# Nanobody variants against HypD

Target, hydrogenase maturation factor HypD from Rhodobacter capsulatus: MKFASEFRDPALAKGLLAEIARLADQIGATAEKPVHIMEICGGHTHSIFRYGLDKLIHPGIEFIHGPGCPVCVLPRARVDECIEIAGRPEVIFCTFGDAMRVPGSKLSLMQAKAAGADIRMVYSPLDALELARRNPGREVVFFGLGFETTTPSTALAIQQAAREGLANFSVFCNHITVPEPIRALLDDPYMRLDGFIGPGHVSMVIGIHPYDFIAEDYGKPLVVAGFEPTDLLQSVLMVLRQISQGRAAIENQYARVVPEHGNRVSLAAIADVYERRPSFEWRGLGEIDASGLRIRAAYRAHDAEEKFGVGYAGQRAAVEEAEGCACGAVMTGRMKPVACAQFGKGCTPEMPLGALMVSSEGACAAYWQYGGARAAE

Starting nanobody (VHH): EVQLVESGGRLVRTGGSLRLSCAASGFKFSDWGMGWFRQAPGKEREVVASINFFGKKTYHADFVKGRFTISRDNAKNTVYLQMNSLKPEDTAVYYCAKDFYSTWEMPFDYWGQGTQVTVSS

Predicted structure:
């Protein structure tokens, strides 16, 4: 078995697969009536496809790829707003590289850069802060994109800019939270989710208790998982045990890394700098209550939306998805990437129609890279 | 806008009892954990008790265990602190707080204006 030989402990992996199969049979899970397990984090999606776990596991277990990829959920309107800011001659617009190819309504940030906008790839918000120090005559804007793994570092940069009185540094805040889209998915009457593989890296920051509502309000198990194949297999087994026992709890398979209560320093920085938006748009998911972060009034001088009068501080236009793009259906588990009419034709990693084809953690990109090659072999 | 309004603070004798209330508005109360904090003059604000969004998981600081009980009524958007066997060292302004992540623990992101509790010897 080609994929099993890549595991650090092939005997353990085979044992876990066998026990998963036994529990799946005991539960009565079949390919026709599967147990649906959502992996929330794009890193777990990547690991599942890299090691072929979706093909090795019992056919009664179906993975559903969740919204835990910040590039994948970036609305077209937010890309357009980035381009509006970056088009100003005084602006140096700083972004992580994986956001540059996300399609806007007319351009991506990469295309806007090619057309003359001063857009710079950075590795952290501290790089943007340093650019602001070196360029006092320019307006340096950092694109604040990501979940709780990146939210604290942006907060620290804002706090530092405020302490220094650095007036030419601001953030276009598109930071979002993990628990709220999960609640929105569970409230969707068309979603059938039986259990969850919880994010590993986000949970290092927020701990495991923000997921408690999944068990308490919805009666669904969640296991916070590591990224090794045996971590994932063990976490699937833990979900199946809960289902077989008729219980729902939040369990921590990744306790060697994920503290139960998260990182208190990071959480304090988040609470100091941000507040929750009443509602926030997610590409493919619509408006989700309390799911986006905005910069608090105490830090208004560093809020690019306020400074430039764009986004939620300006007048937002409705922006429709590209014709034929099925990102919403893929992200909600209603469609596999290969079932999309545009997959491999009008939508490729080189020419993406939707955000799920842009990031290596996006479901469409993962299917492109791993699914076809392994199926052909 | 989030609003938290504490009430029920007053002067009581040592050994007495008191119930604090916090009326919440401007958010979906049943989605979020709540806490009670206190601050005596010249001291840092400290956690007294906290409670998760559905009311079954609670934390009480060691200095109030067995004497204080946090509870909530999601139908009335209200969190309570029942304070028994009061001591002069319980004298403080008591604050209600909303958590950020629905967990009943730090961080808390909104605070009420507080209610004064004074315990006389």
């Amino acid at each position: 078995m080609k994929f099993a030989s890549e595991f650090r402990d092939p005997a353990l992996a085979k044992g876990l697969l066998a026990e998963i199969a036994r529990l799946a049979d005991q539960i009565g899970a079949t390919a026709e009536k599967p147990v649906h397990i959502m992996e929330i984090c794009g890193g777990h999606t990547h690991s599942i496809f890299r090691y072929g776990l979706d093909k090795l596991i019992h056919p009664g277990i179906e993975f559903i790829h969740g919204p835990g990829c910040p590039v994948c959920v970036l609305p077209r309107a937010r890309v357009d707003e980035c381009i509006e800011i970056a088009g100003r001659p005084e602006v140096i617009f700083c972004t992580f590289g994986d956001a540059m190819r996300v399609p806007g309504s007319k351009l991506s940030l990469m295309q806007a850069k090619a057309a003359g906008a001063d857009i710079r790839m950075v590795y952290s918000p501290l790089d943007a802060l340093e650019l602001a120090r070196r360029n006092p005559g320019r307006e340096v804007v950092f694109f604040g994109l990501g979940f709780e793994t990146t939210t604290p570092s942006t907060a620290l940069a804002i706090q530092q800019a405020a302490r220094e009185g650095l007036a030419n540094f601001s953030v276009f805040c598109n930071h979002i939270t993990v628990p709220e889209p999960i609640r929105a998915l569970l409230d969707d009457p068309y979603m059938r989710l039986d259990g969850f593989i919880g994010p590993g890296h986000v949970s290092m920051v927020i701990g495991i208790h923000p997921y408690d509502f999944i068990a308490e309000d919805y009666g669904k198990p969640l296991v916070v998982a590591g990224f090794e194949p045996t971590d994932l297999l063990q976490s699937v087994l833990m979900v199946l045990r809960q289902i077989s026992q008729g219980r729902a709890a939040i369990e921590n398979q990744y306790a060697r890394v994920v503290p139960e209560h998260g990182n208190r320093v990071s959480l304090a920085a988040i609470a100091d700098v941000y507040e929750r938006r009443p509602s926030f748009e997610w590409r493919g998911l619509g408006e989700i209550d309390a799911s986006g972060l905005r910069i608090r009034a105490a830090y208004r001088a560093h809020d690019a939306e306020e400074k430039f009068g764009v986004g939620y501080a300006g007048q937002r236009a409705a922006v429709e998805e590209a014709e034929g793009c099925a990102c919403g259906a893929v992200m909600t588990g209603r469609m596999k990437p290969v079932a999309c009419a545009q997959f491999g034709k009008g939508c490729t990693p080189e020419m993406p129609l939707g955000a799920l084809m842009v990031s290596s953690e996006g479901a469409c990109a993962a299917y492109w890279q791993y699914g076809g090659a392994r199926a052909a072999e | 806008e989030v609003q938290l309004v504490e009430s029920g603070g007053r002067l009581v004798r040592t050994g007495g009892s008191l119930r604090l209330s916090c009326a919440a508005s401007g958010f979906k109360f049943s989605d979020w954990g709540m806490g009670w904090f206190r601050q005596a003059p010249g001291k840092e604000r400290e956690v007294v008790a906290s409670i998760n969004f559905f009311g079954k998981k609670t934390y009480h600081a060691d200095f109030v265990k067995g004497r204080f009980t946090i509870s909530r009524d999601n139908a009335k958007n209200t969190v309570y602190l029942q304070m028994n066997s009061l001591k002069p060292e319980d004298t403080a302004v008591y604050y209600c707080a909303k958590d950020f992540y629905s967990t009943w623990e730090m961080p808390f992101d909104y605070w009420g204006q507080g209610t004064q509790v004074t315990v006389s010897s």

The site on HypD included an acidic helical patch (Asp212, Glu216, Asp217) facing the binder's CDR2, and a largely hydrophobic surface (Ile206, Pro210, Leu267, Ile270, Ala271, Leu293) that met CDR3, as did target Glu148 and Arg276. Numbering is sequential along each chain and follows no antibody scheme.

All structures and shifts in binding came from computation, with none measured. Each variant was made from and compared with the incumbent, the best design up to that point.

## Phe100Trp

Binder Phe100 in CDR3, changed here to tryptophan, lay against target Ile270, Ala271, Arg276 and Leu293 and made a backbone hydrogen bond to Arg276. The variant was far inferior by the score and was dropped. It could not be placed reliably on HypD; the larger indole may not have fitted the space that held the phenyl ring.

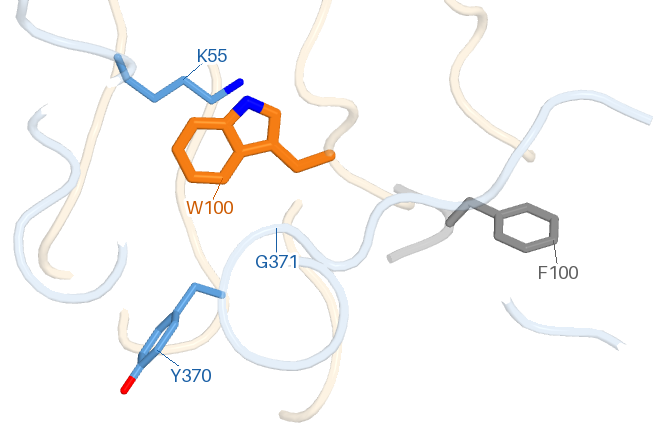
Phe100Trp with the old binder laid onto the new pose, showing the old side chain in gray, the new in orange, and target Lys55, Tyr370 and Gly371 in blue. The close-ups each come from a single predicted structure, whose polar contacts are dashed; the text goes by what most predictions agree on, which may be fewer bonds.

## Phe53Tyr

This change added a hydroxyl to binder Phe53 in CDR2, whose ring touched target Asp212, Phe213, Glu216 and Asp217. It was predicted to stabilize the complex, and the variant became the incumbent. Tyr53 rested on Phe213 and Asp217 and hydrogen-bonded to the latter. The hydroxyl probably gave the carboxylate a partner while the aromatic contact survived.

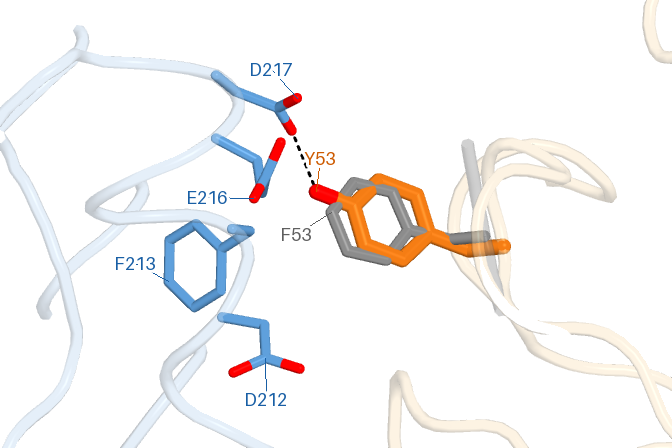
Phe53Tyr beside target Asp212, Phe213, Glu216 and Asp217.

## Phe108Ile

Isoleucine replaced binder Phe108, a CDR3 residue that only grazed target Ala271. A large destabilization was predicted, so the incumbent stayed. No dependable binding geometry emerged. So marginal a contact does not explain the loss, and the ring may instead have supported the loop's own fold.

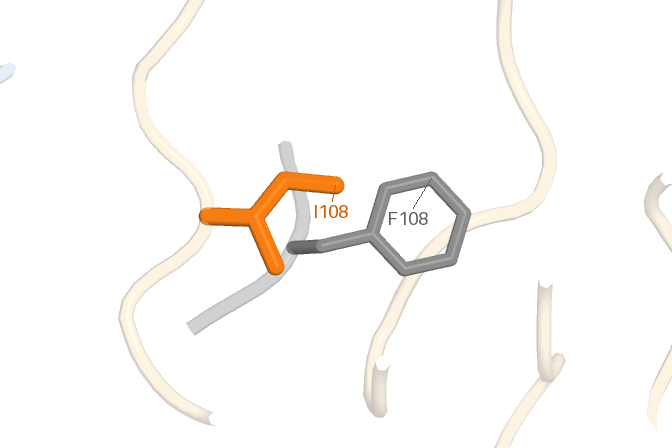
Phe108Ile, with the old binder superimposed on the new pose.

## Asp109Ile

Binder Asp109 in CDR3, which made a backbone hydrogen bond to target Arg296, became isoleucine. By the score this variant was far inferior, and aspartate was retained. The model left the binder's position uncertain. Since a backbone bond needs no particular side chain, the branched, nonpolar replacement perhaps acted by distorting the base of the loop.

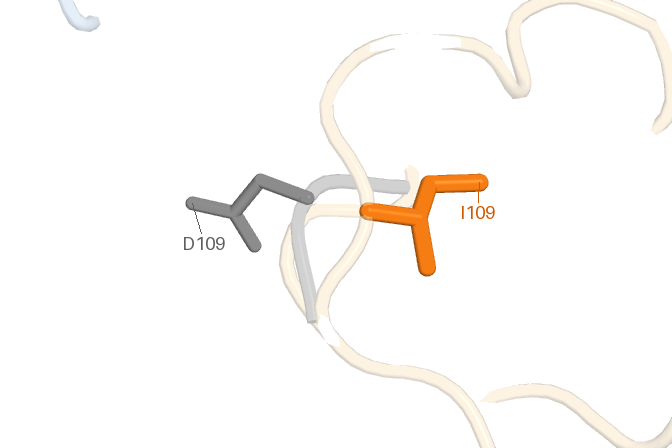
Asp109Ile, with the old binder overlaid on the new pose.

## Phe100Thr

Threonine replaced binder Phe100, which in this incumbent touched target Tyr274 as well as Ile270, Ala271, Arg276 and Leu293. The change was predicted to destabilize the complex severely and was discarded. No trustworthy pose was obtained. Threonine was probably too small and polar for this surface; together with tryptophan, it suggested a close fit to phenylalanine's size and shape.

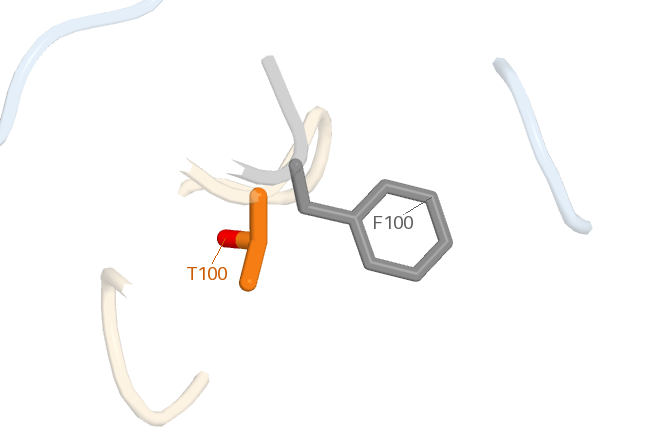
Phe100Thr, with the old binder aligned to the new pose.

## Phe54Lys

Binder Phe54 in CDR2, changed to lysine, had leaned on target Glu216. The variant was superior by the score and took over as incumbent. Lys54 kept that contact and added a salt bridge to target Asp217. A flexible, positively charged side chain likely suited the acidic patch better than a nonpolar ring.

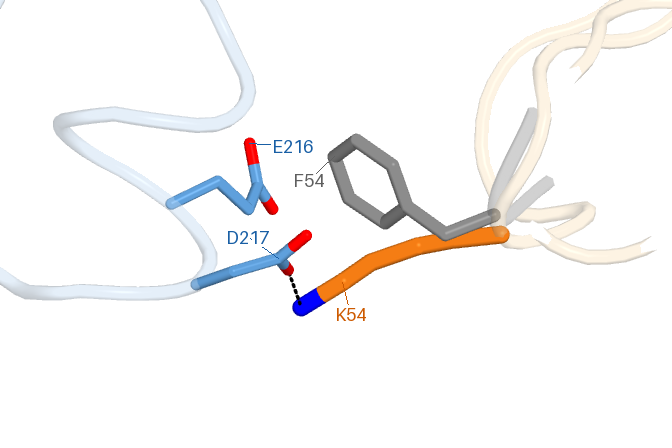
Phe54Lys with target Glu216 and Asp217.

## Lys54His

Histidine next replaced binder Lys54, which touched target Glu216 and paired with Asp217. The two designs were about level by the score, and lysine stayed. His54 touched and hydrogen-bonded to Glu216 but lacked the salt bridge. Other contacts shifted too, including loss of the bond from binder Tyr110 to target Glu275. A polar partner for the acids may have mattered more here than a full charge.

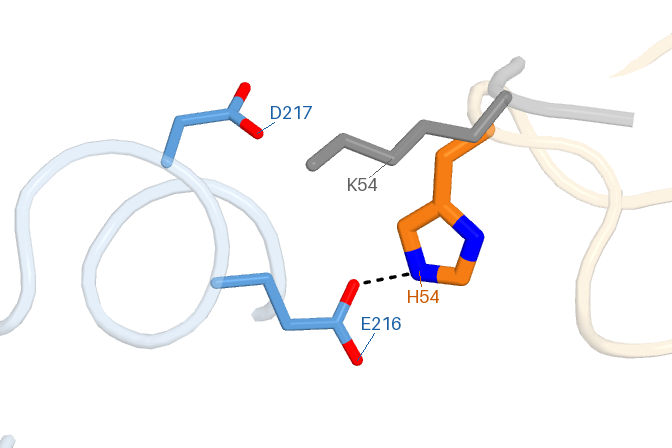
Lys54His with target Glu216 and Asp217.

## Trp32Phe

Binder Trp32 in CDR1, which lay against target Arg276, became phenylalanine. Predicted stability was essentially unchanged, and tryptophan remained. Phe32 still met Arg276, suggesting that either flat ring could serve against the arginine. Elsewhere, binder Met106 gained contact with target Ile206 and Pro210, with no net benefit.

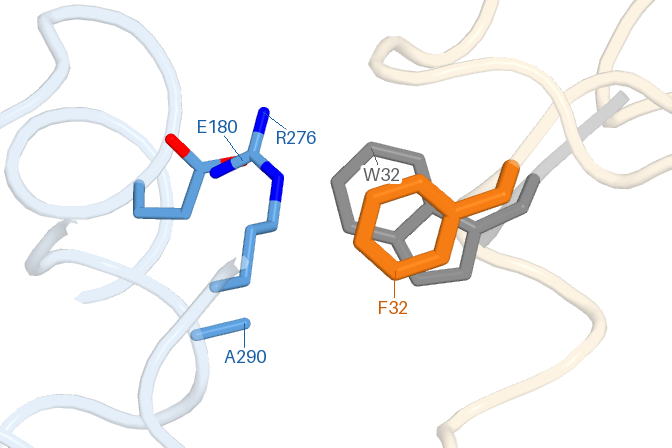
Trp32Phe near target Glu180, Arg276 and Ala290.

## Met106Ala

Binder Met106 in CDR3 had no consistent contact with HypD and was shortened to alanine. The variant roughly tied with the incumbent and was not carried forward. Ala106 just brushed target Arg264 and Leu267, while binder Asp31 lost its salt bridge to target Arg183 and binder Glu105 its hydrogen bond to target His261. The long side chain appeared dispensable.

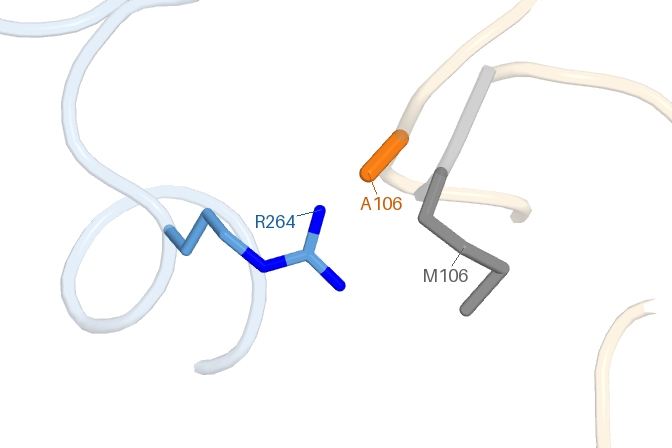
Met106Ala beside target Arg264.

## Met106Ser

Serine replaced the same binder methionine, still without a steady target partner. This variant was inferior by the score and was set aside. Ser106 made only glancing contact with target Leu267. Binder Asp31 again lost its salt bridge, but alanine had shared that loss without penalty. The contacts left the difference unexplained, though an unpaired hydroxyl could have been costly.

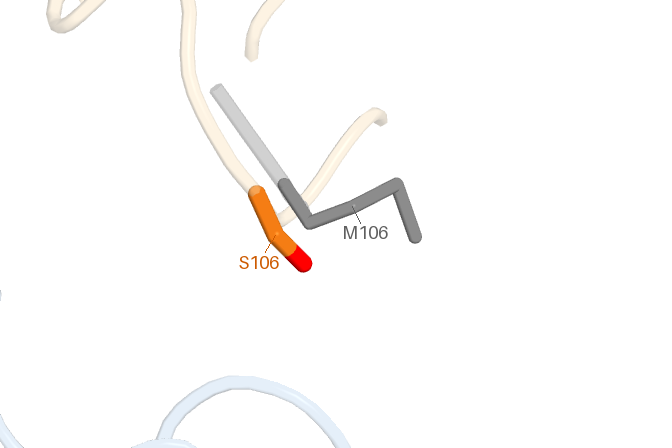
The binder's old and new side chains in Met106Ser.

## Met106Gly

Glycine removed the unengaged side chain of binder Met106 altogether. The change was predicted to stabilize the complex and passed into the incumbent. Gly106 formed a backbone hydrogen bond to target Arg264. Binder Trp32, Tyr101 and Glu105 gained contacts with target Ala290, Pro179 and His209, respectively, although the Asp31 salt bridge and some hydrophobic contacts were lost. Glycine may have allowed a backbone conformation less accessible to methionine, alanine or serine.

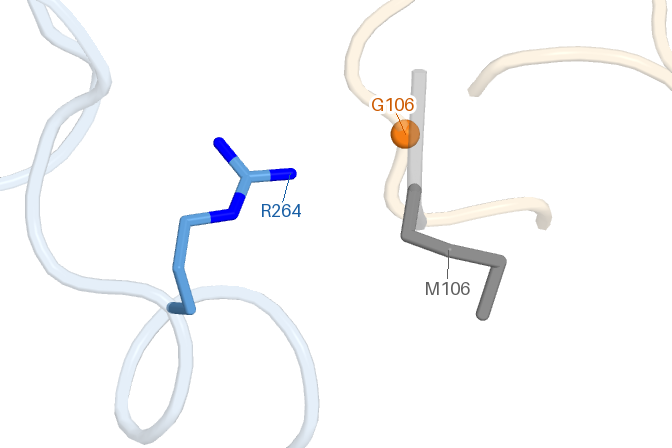
Met106Gly beside target Arg264.

## Lys56Tyr

Binder Lys56 in CDR2, which touched target Glu216 and formed a salt bridge with it, became tyrosine. The score hardly moved, leaving the incumbent in place. Tyr56 kept the contact without the charge pairing, while binder Asp31 regained its bridge to target Arg183. One salt bridge may have offset the other.

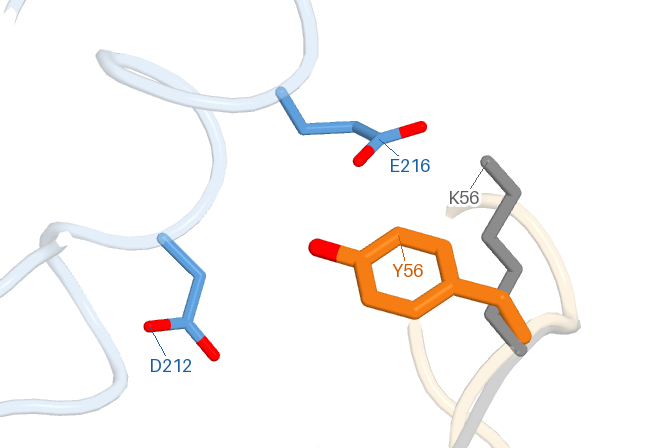
Lys56Tyr with target Asp212 and Glu216.

## Tyr101Asn

Asparagine replaced binder Tyr101 in CDR3, which hydrogen-bonded to target Glu148 and nestled against it, Pro179, Ile206 and Pro210. The complex was predicted to be destabilized, so tyrosine was kept. Asn101 hydrogen-bonded to target Arg276 instead, and binder Phe100 traded contact with target Leu293 for Ala271. The short amide apparently could neither cover the hydrophobic surface nor reach Glu148.

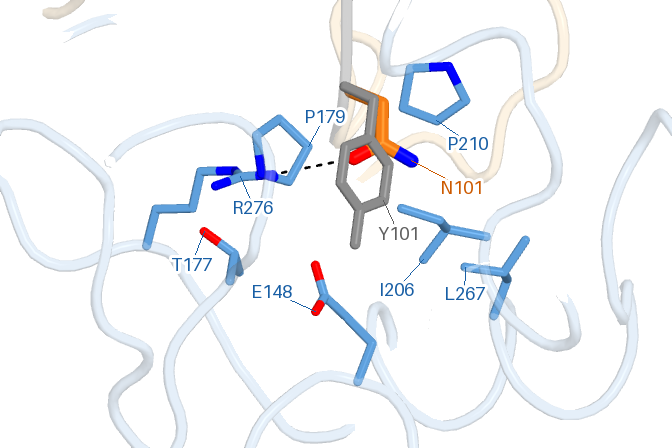
Tyr101Asn among target Glu148, Pro179, Ile206, Pro210 and Arg276.

## Pro107Ser

Binder Pro107 in CDR3, seated on target Leu267 and Ala271, became serine. The variant proved far inferior by the score and was rejected. Ser107 retained only Leu267, and CDR2 rearranged its bonds to target Glu216. Losing proline likely cost both nonpolar contact and a restraint on the loop's shape.

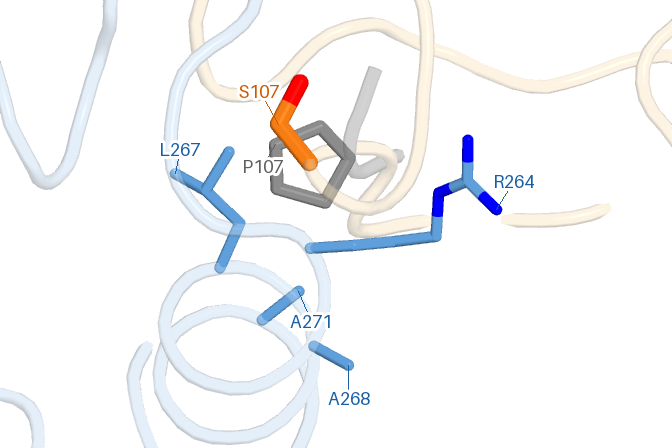
Pro107Ser with target Arg264, Leu267, Ala268 and Ala271.

## Phe53Tyr/Phe54Lys/Met106Gly

The best design overall carried Phe53Tyr/Phe54Lys/Met106Gly. It was far superior to the start by the score, and its interface was predicted with confidence.

Final sequence: EVQLVESGGRLVRTGGSLRLSCAASGFKFSDWGMGWFRQAPGKEREVVASINYKGKKTYHADFVKGRFTISRDNAKNTVYLQMNSLKPEDTAVYYCAKDFYSTWEGPFDYWGQGTQVTVSS

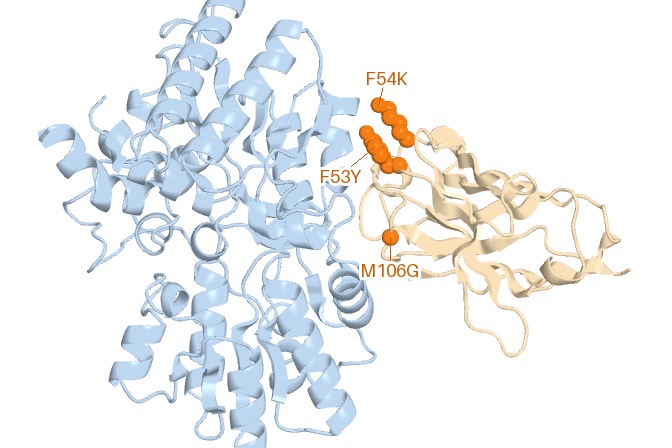
The whole final complex, with HypD in pale blue, the binder in pale orange and Phe53Tyr/Phe54Lys/Met106Gly as orange spheres.

## What the predictions favored against HypD

The binder's CDR3 carried much of the modelled interface. The predictions favored phenylalanine at 100 and proline at 107 on the hydrophobic surface, tyrosine at 101 reaching target Glu148, and glycine at 106 beside target Arg264. In CDR2, they favored partners for the target's acids: tyrosine at 53 and lysine or histidine at 54. Binder position 32 accepted tryptophan or phenylalanine, and 56 lysine or tyrosine.

The predictions argued against resizing binder Phe100, shortening Tyr101, or placing serine at 106 or 107. They also strongly disfavored isoleucine in place of binder Phe108 or Asp109, even though those side chains made little direct contact with HypD.